Interviewer: One glutamate stands out at this site, set in an acid-rich loop of our target, a DUF4926 domain-containing protein from Candidatus Pacearchaeota. We start from a helical minibinder of 94 residues.

The target reads: MNTKYKRHQKVKLLQAPDPEDVEYHTENLANEEAAQTTPIEAGMLGEINVILQNGTYHVKILDDKGQELAYAPFDEDSLEAAD

The starting binder reads: SRARRIIFEIRKALRALIDQAEKFQDELENASAEEKEKVLQKVLKILKIIKKLKKILKKQAKKFDPNNSLVRRGRRFLKKVKPIYEDLEKMARQ

Predicted complex (target, then binder):
């Protein structure tokens, strides 16, 4: 399958994901509840993780240290190349 | 609560399965027929695990208001993870 973005490619979010689709990288419930007060927003950086045959991208959303902050799905139009 | 903890742990198990799925995608890109068959057997076992996690999630979710955020997020995340493994099965069978 030929896709606009490739696995492991750096991307920038053009749109915020549905908050209900966000999986924060946290150790326990208390930390997740606190993390949910910090929304995932347009302009944040990510890395393409898994690509589905229907063209949906699952993205590791990165903090300013390049570590996974959260994980969420995006369509092609919600992303742009960041490198 | 125990039910909330179980739902959270299911979500973390599902997230770990996505990490494993990424590795399977890498393995399948240049896989021989023998390697594809080995991946397929692992993927089929994981699809059974996902079905079991879905049943556990539904059982625990009955203990909450249907609009509970933890329940909704768990159900939504499971619906996003299952297609990844269905795609992997298709890839491994090619």
């Amino acid at each position: 399958m030929n896709t606009k973005y490739k696995r492991h490619q750096k991307v920038k979010l053009l749109q915020a994901p549905d908050p209900e689709d966000v999986e924060y990288h946290t150790e326990n419930l208390a930390n997740e509840e606190a993390a949910q007060t910090t929304p995932i927003e347009a302009g944040m950086l990510g890395e393409i993780n898994v690509i589905l045959q229907n063209g949906t991208y699952h993205v590791k959303i990165l903090d300013d240290k390049g570590q996974e902050l959260a994980y969420a799905p995006f369509d092609e139009d919600s992303l742009e190349a960041a490198d | 609560s125990r039910a909330r903890r179980i739902i959270f742990e299911i979500r973390k198990a599902l997230r770990a399965l996505i990490d494993q799925a990424e590795k399977f995608q890498d393995e399948l890109e240049n896989a021989s027929a023998e390697e594809k068959e080995k991946v397929l057997q692992k993927v089929l076992k994981i699809l059974k695990i996902i079905k079991k996690l879905k049943k556990i999630l539904k059982k625990q979710a009955k203990k909450f208001d249907p609009n509970n955020s933890l329940v909704r997020r768990g159900r939504r995340f499971l619906k996003k993870v299952k297609p990844i493994y269905e795609d992997l099965e298709k890839m491994a069978r090619q």

How does the binder meet that glutamate?

Designer: That is the target's E23, which lies against the binder's R11 in helix 1 and F77 in helix 3. Both helices continue across neighboring target strands. Every structure and outcome here comes from computer prediction, with nothing measured in a laboratory.

Interviewer: What happens with K to Q at position 80, in helix 3?

Designer: The binder is predicted to bind more tightly, and this becomes the working design. The lysine forms a salt bridge with the target's D21. Glutamine hydrogen-bonds to that residue's backbone instead, while staying against the target's P73. A neutral amide may simply fit this spot better than a long, charged side chain.

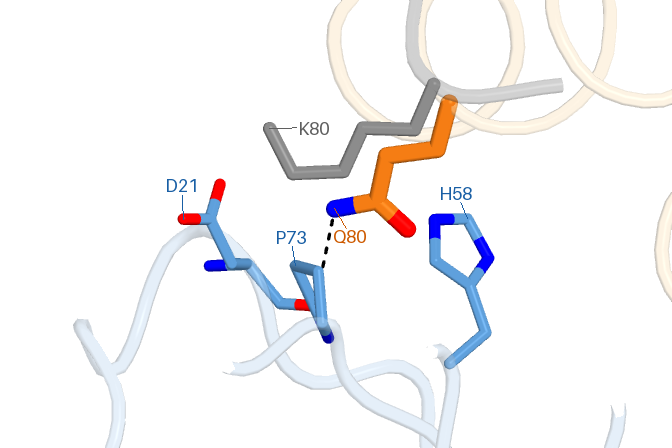
K to Q at position 80 beside the target's D21, H58 and P73, with the old side chain gray, the new one orange and target residues blue. Throughout, dashed lines are the polar contacts of just the one model drawn; the text counts only contacts that most of the models share.

Interviewer: And R to A at position 73, on the same helix?

Designer: That is predicted to bind much more weakly, so the arginine stays. It donates hydrogen bonds to the backbone of the target's P19 and V22 and rests against Q36. Alanine only grazes E23, and losing that hold on the loop probably explains the drop.

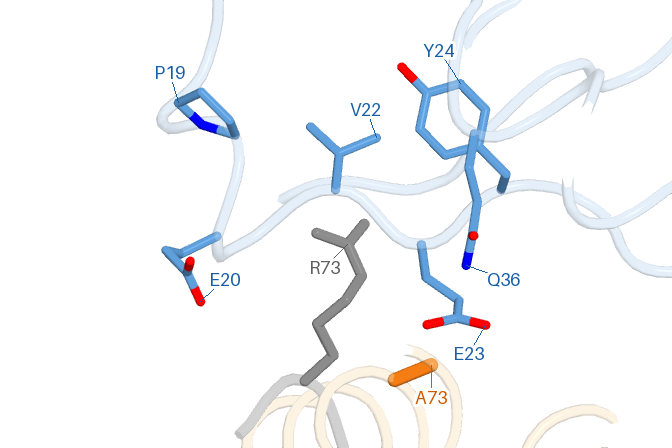
R to A at position 73, with the target's P19, E20, V22, E23, Y24 and Q36.

Interviewer: What about E to L at position 29, in the loop after helix 1?

Designer: The prediction is that it binds more weakly, and we keep the glutamate. E29 forms a salt bridge with the target's R7, whereas leucine hardly reaches it and has no charge to offer. This basic part of the target appears to prefer an acidic partner.

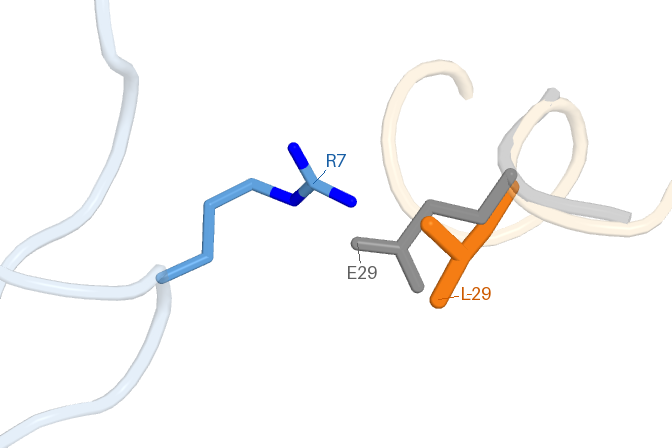
E to L at position 29, with the target's R7.

Interviewer: Back in helix 3, how does F to I at position 77 fare?

Designer: It is expected to bind more weakly and is set aside. Both side chains lie against the target's E23, so that contact alone doesn't explain it. Nearby, the binder's R73 loses its bond to V22 and R76 its salt bridge to D18, suggesting that the flat ring helps seat the helix.

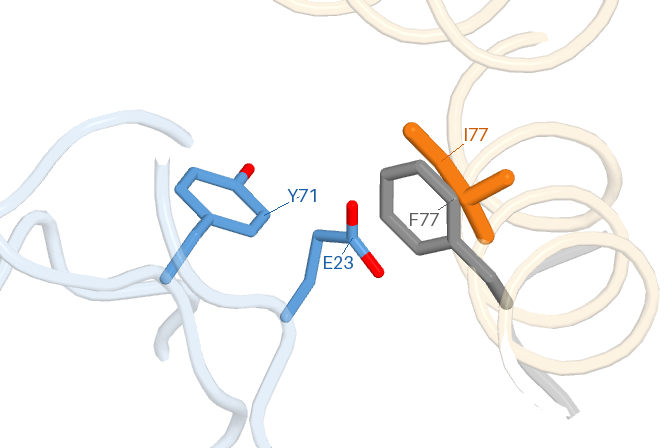
F to I at position 77, with the target's E23 and Y71.

Interviewer: What does E to S at position 22 do, in helix 1?

Designer: This version is predicted to bind more tightly and becomes the working design. The glutamate hydrogen-bonds to the target's H8 and pairs with K60, but also sits near the like-charged E47. Serine hydrogen-bonds to both the backbone and side chain of the target's N49. Those close bonds, with the repulsion gone, plausibly outweigh the lost salt bridge.

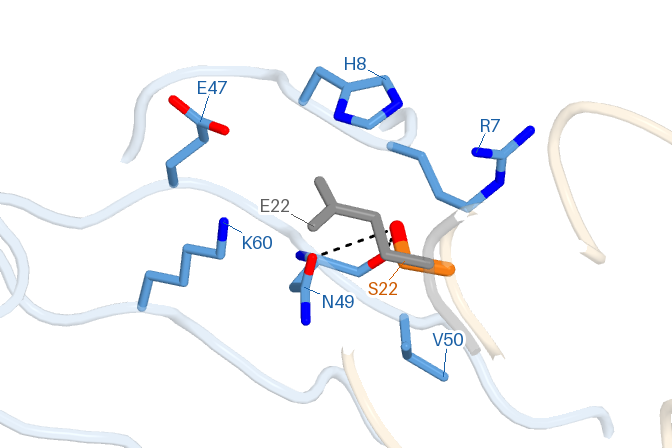
E to S at position 22, with the target's R7, H8, E47, N49, V50 and K60.

Interviewer: And R to D at position 11, earlier in that helix?

Designer: The model has it binding much more weakly, so R11 remains. Arginine bridges two target glutamates, E23 and E32. Aspartate makes no lasting contact, and the binder's F8 loses touch with N28 and E32. A short, negative side chain is a poor match for this acidic patch.

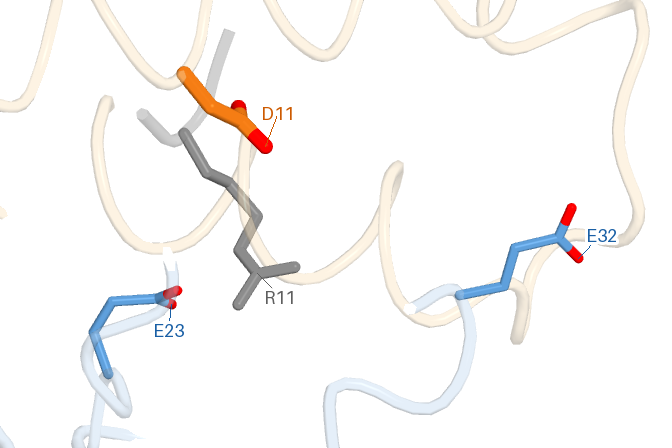
R to D at position 11, with the target's E23 and E32.

Interviewer: What about R to A at position 73 now that S22 is in place?

Designer: Again it is predicted to bind much more weakly, and we discard it. The bonds to the backbone of the target's P19 and V22 disappear. The binder's R76 picks up a bond to V22, but that apparently cannot compensate.

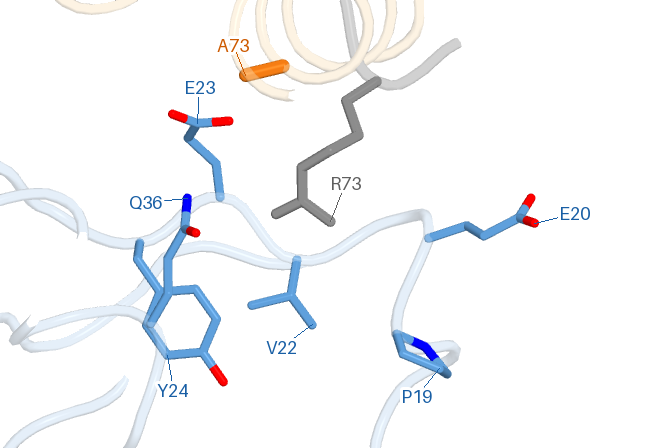
R to A at position 73, shown with the target's P19, E20, V22, E23, Y24 and Q36.

Interviewer: This round makes one change in each helix: R to V at position 4, Q to E at position 60, and P to E at position 83. What follows?

Designer: Together they are predicted to bind more tightly, and all three enter the working design. Direct contacts explain little. Position 4 only brushes the target's L29 before and after, position 60 stays clear of the target, and position 83 loses a faint touch on L52. Elsewhere, the binder's K12 switches its salt bridge from E23 to E27, and R15 settles against E23. Removing a proline may steady helix 3, but no single change can be credited.

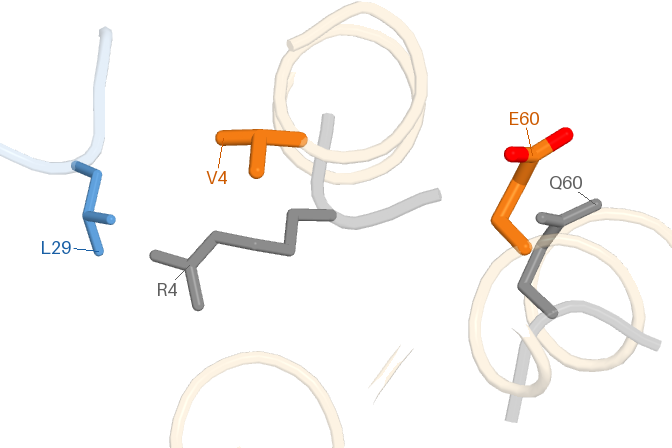
R to V at position 4 and Q to E at position 60, with the target's L29.

Interviewer: How about Q to R at position 25, late in helix 1?

Designer: We expect it to bind much more weakly, so the glutamine stays. Q25 nestles against the target's R7 and V50 and hydrogen-bonds to the backbone of I51. Arginine loses that bond and puts a positive charge beside R7, both likely costs.

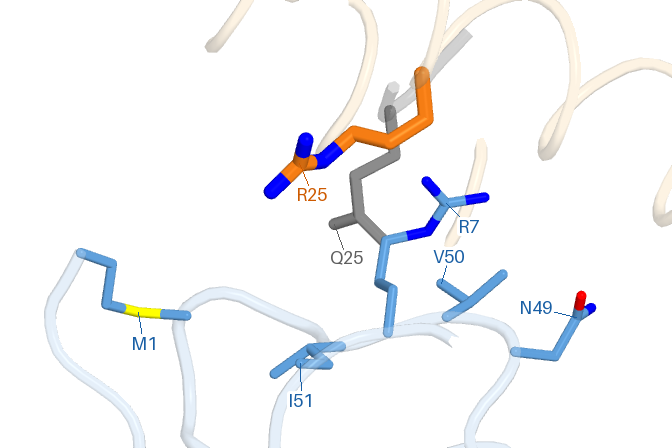
Q to R at position 25, with the target's M1, R7, N49, V50 and I51.

Interviewer: And the helix 3 combination of R to I at position 73, I to N at position 84, and D to F at position 87?

Designer: It is predicted to bind much more weakly, and none of it is kept. Isoleucine at 73 touches the target's E20 but loses the bond to P19. Polar asparagine at 84 largely gives up the snug contact with the target's V50, L52 and H58. Phenylalanine at 87 still meets Q53 but without aspartate's hydrogen bonds. The binder also shifts on the target, and we cannot divide the blame.

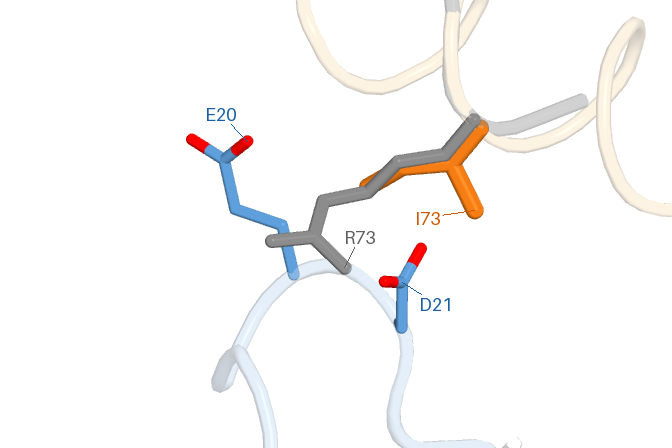
R to I at position 73, with the target's E20 and D21 and the old binder laid onto the new pose.

Interviewer: What comes of I to A at position 18, midway along helix 1?

Designer: Predicted binding is about the same, and the working design keeps isoleucine. Alanine still touches the target's Y71, and its backbone gains a hydrogen bond to N49. The binder's R15 also trades its salt bridge with E23 for one with E68. Bulk seems dispensable at position 18.

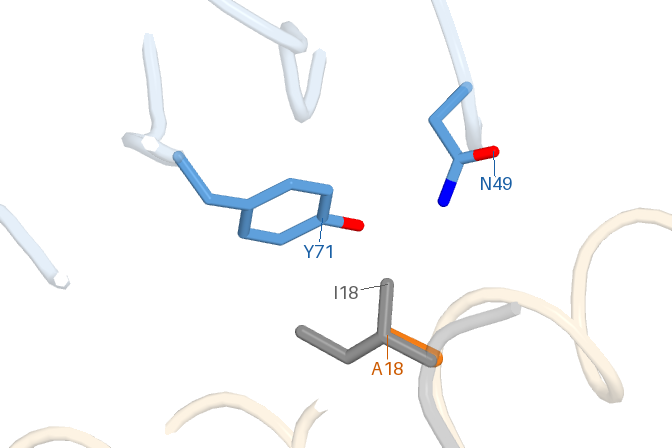
I to A at position 18, with the target's N49 and Y71.

Interviewer: What of I to Y at position 18, R to K at position 73, and F to K at position 77 together?

Designer: That set is computed to bind much more weakly and is dropped. Tyrosine keeps the contact with the target's Y71 and adds N49 and H58. Lysine at 77 lies against E23 and Y71, while lysine at 73 loses the bond to P19 and only skims E32 and Q36. Earlier rounds make positions 73 and 77 the suspects, though tyrosine's own effect is unknown.

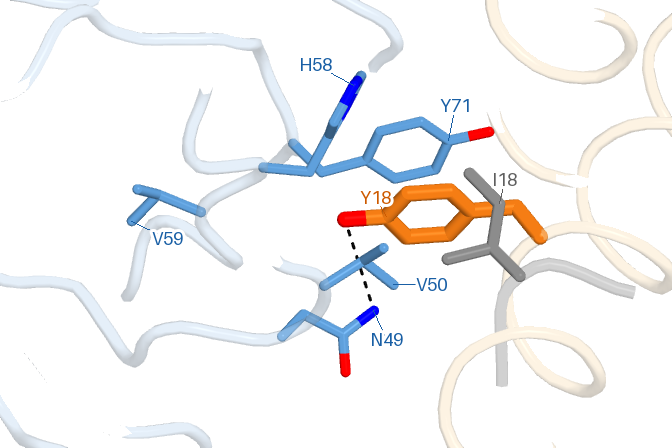
I to Y at position 18, with the target's N49, V50, H58, V59 and Y71.

Interviewer: And R to Y at position 11?

Designer: Tyrosine is predicted to make it bind much more weakly, so arginine stays. The ring makes only glancing contact with the target's E23 and L29, and both salt bridges vanish. Size seems no substitute for charge.

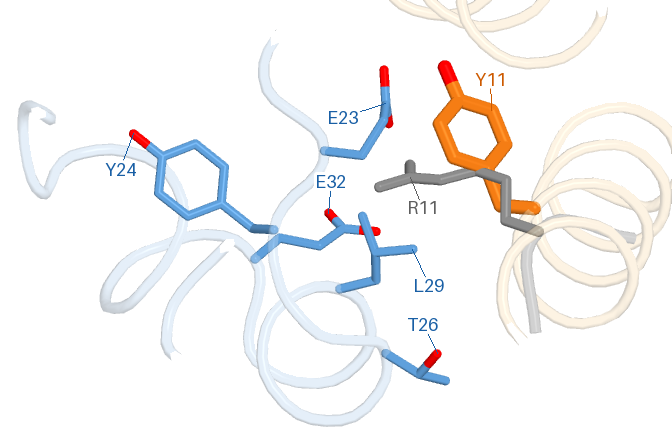
R to Y at position 11, with the target's E23, Y24, T26, L29 and E32.

Interviewer: What about R to L at position 11?

Designer: It too is expected to bind more weakly, though less severely, and is not kept. Leucine scarcely meets the target's E23, and the binder's R73 pairs with that glutamate instead. All three replacements lose position 11's bridges to E23 and E32, which points to a need for a long, positive side chain.

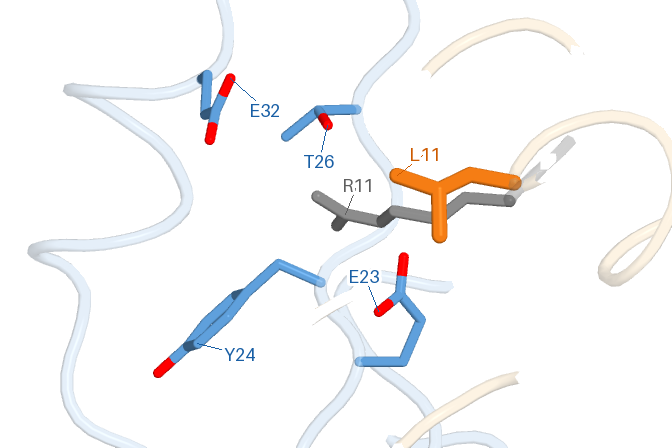
R to L at position 11, with the target's E23, Y24, T26 and E32.

Interviewer: How does D to Y at position 19 turn out, in helix 1?

Designer: The prediction is essentially unchanged, and aspartate stays. It hydrogen-bonds to the target's Y71 but sits near the like-charged E68. Tyrosine makes no persistent contact, so losing a bond and losing a repulsion may cancel.

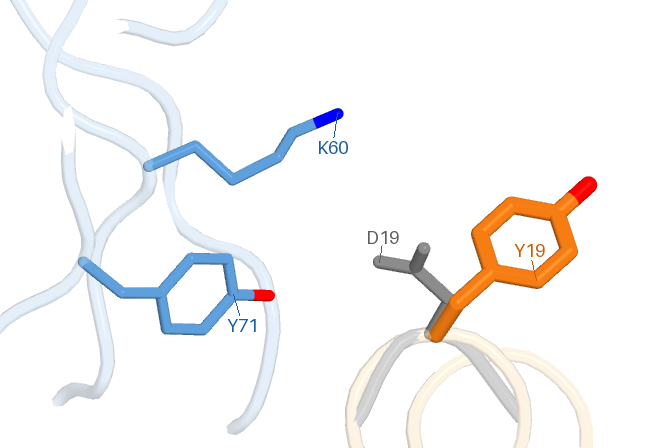
D to Y at position 19, with the target's K60 and Y71.

Interviewer: And R to K at position 76, in helix 3?

Designer: It is predicted to bind about as tightly, and the working design retains arginine. Lysine preserves both salt bridges to the target's D18 and D21 and also touches E20. Either positive side chain appears to serve.

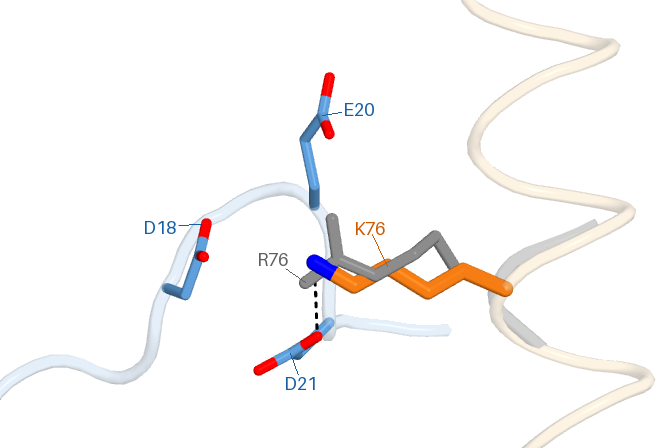
R to K at position 76, with the target's D18, E20 and D21.

Interviewer: Which design comes out best overall?

Designer: The one carrying V4, S22, E60, Q80 and E83. It is predicted to bind much more tightly than the starting binder, with a confidently modelled interface.

Its sequence is: SRAVRIIFEIRKALRALIDQASKFQDELENASAEEKEKVLQKVLKILKIIKKLKKILKKEAKKFDPNNSLVRRGRRFLKQVKEIYEDLEKMARQ

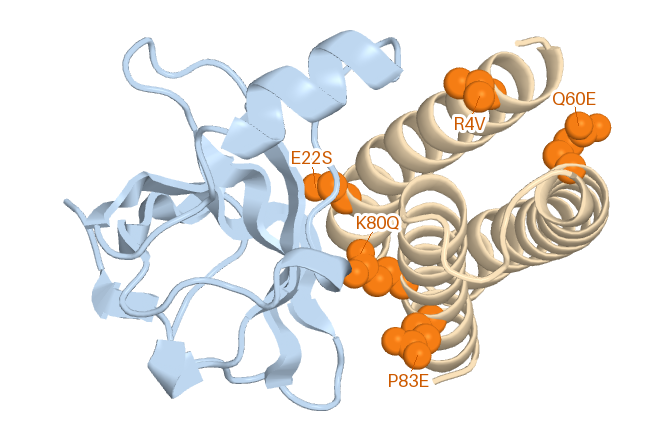
The whole final complex, with the target pale blue, the binder pale orange and side chains that differ from the start as orange spheres.

Interviewer: So what does this target want from a binder?

Designer: The predictions favor positive side chains facing its acidic stretch: arginine at binder position 11 for E23 and E32, arginine at 73 for the loop backbone, and arginine or lysine at 76. Phenylalanine is preferred to isoleucine at 77. Neutral hydrogen-bonding residues do well at 22, 25 and 80, as serine, glutamine and glutamine, and an acid at 29 suits the target's R7. The binder's F8, I84 and D87 also carry modelled contacts, though none is tested alone, while 18 and 19 show some tolerance. Avoid giving up the arginines at 11 and 73, or setting a positive charge against the target's R7.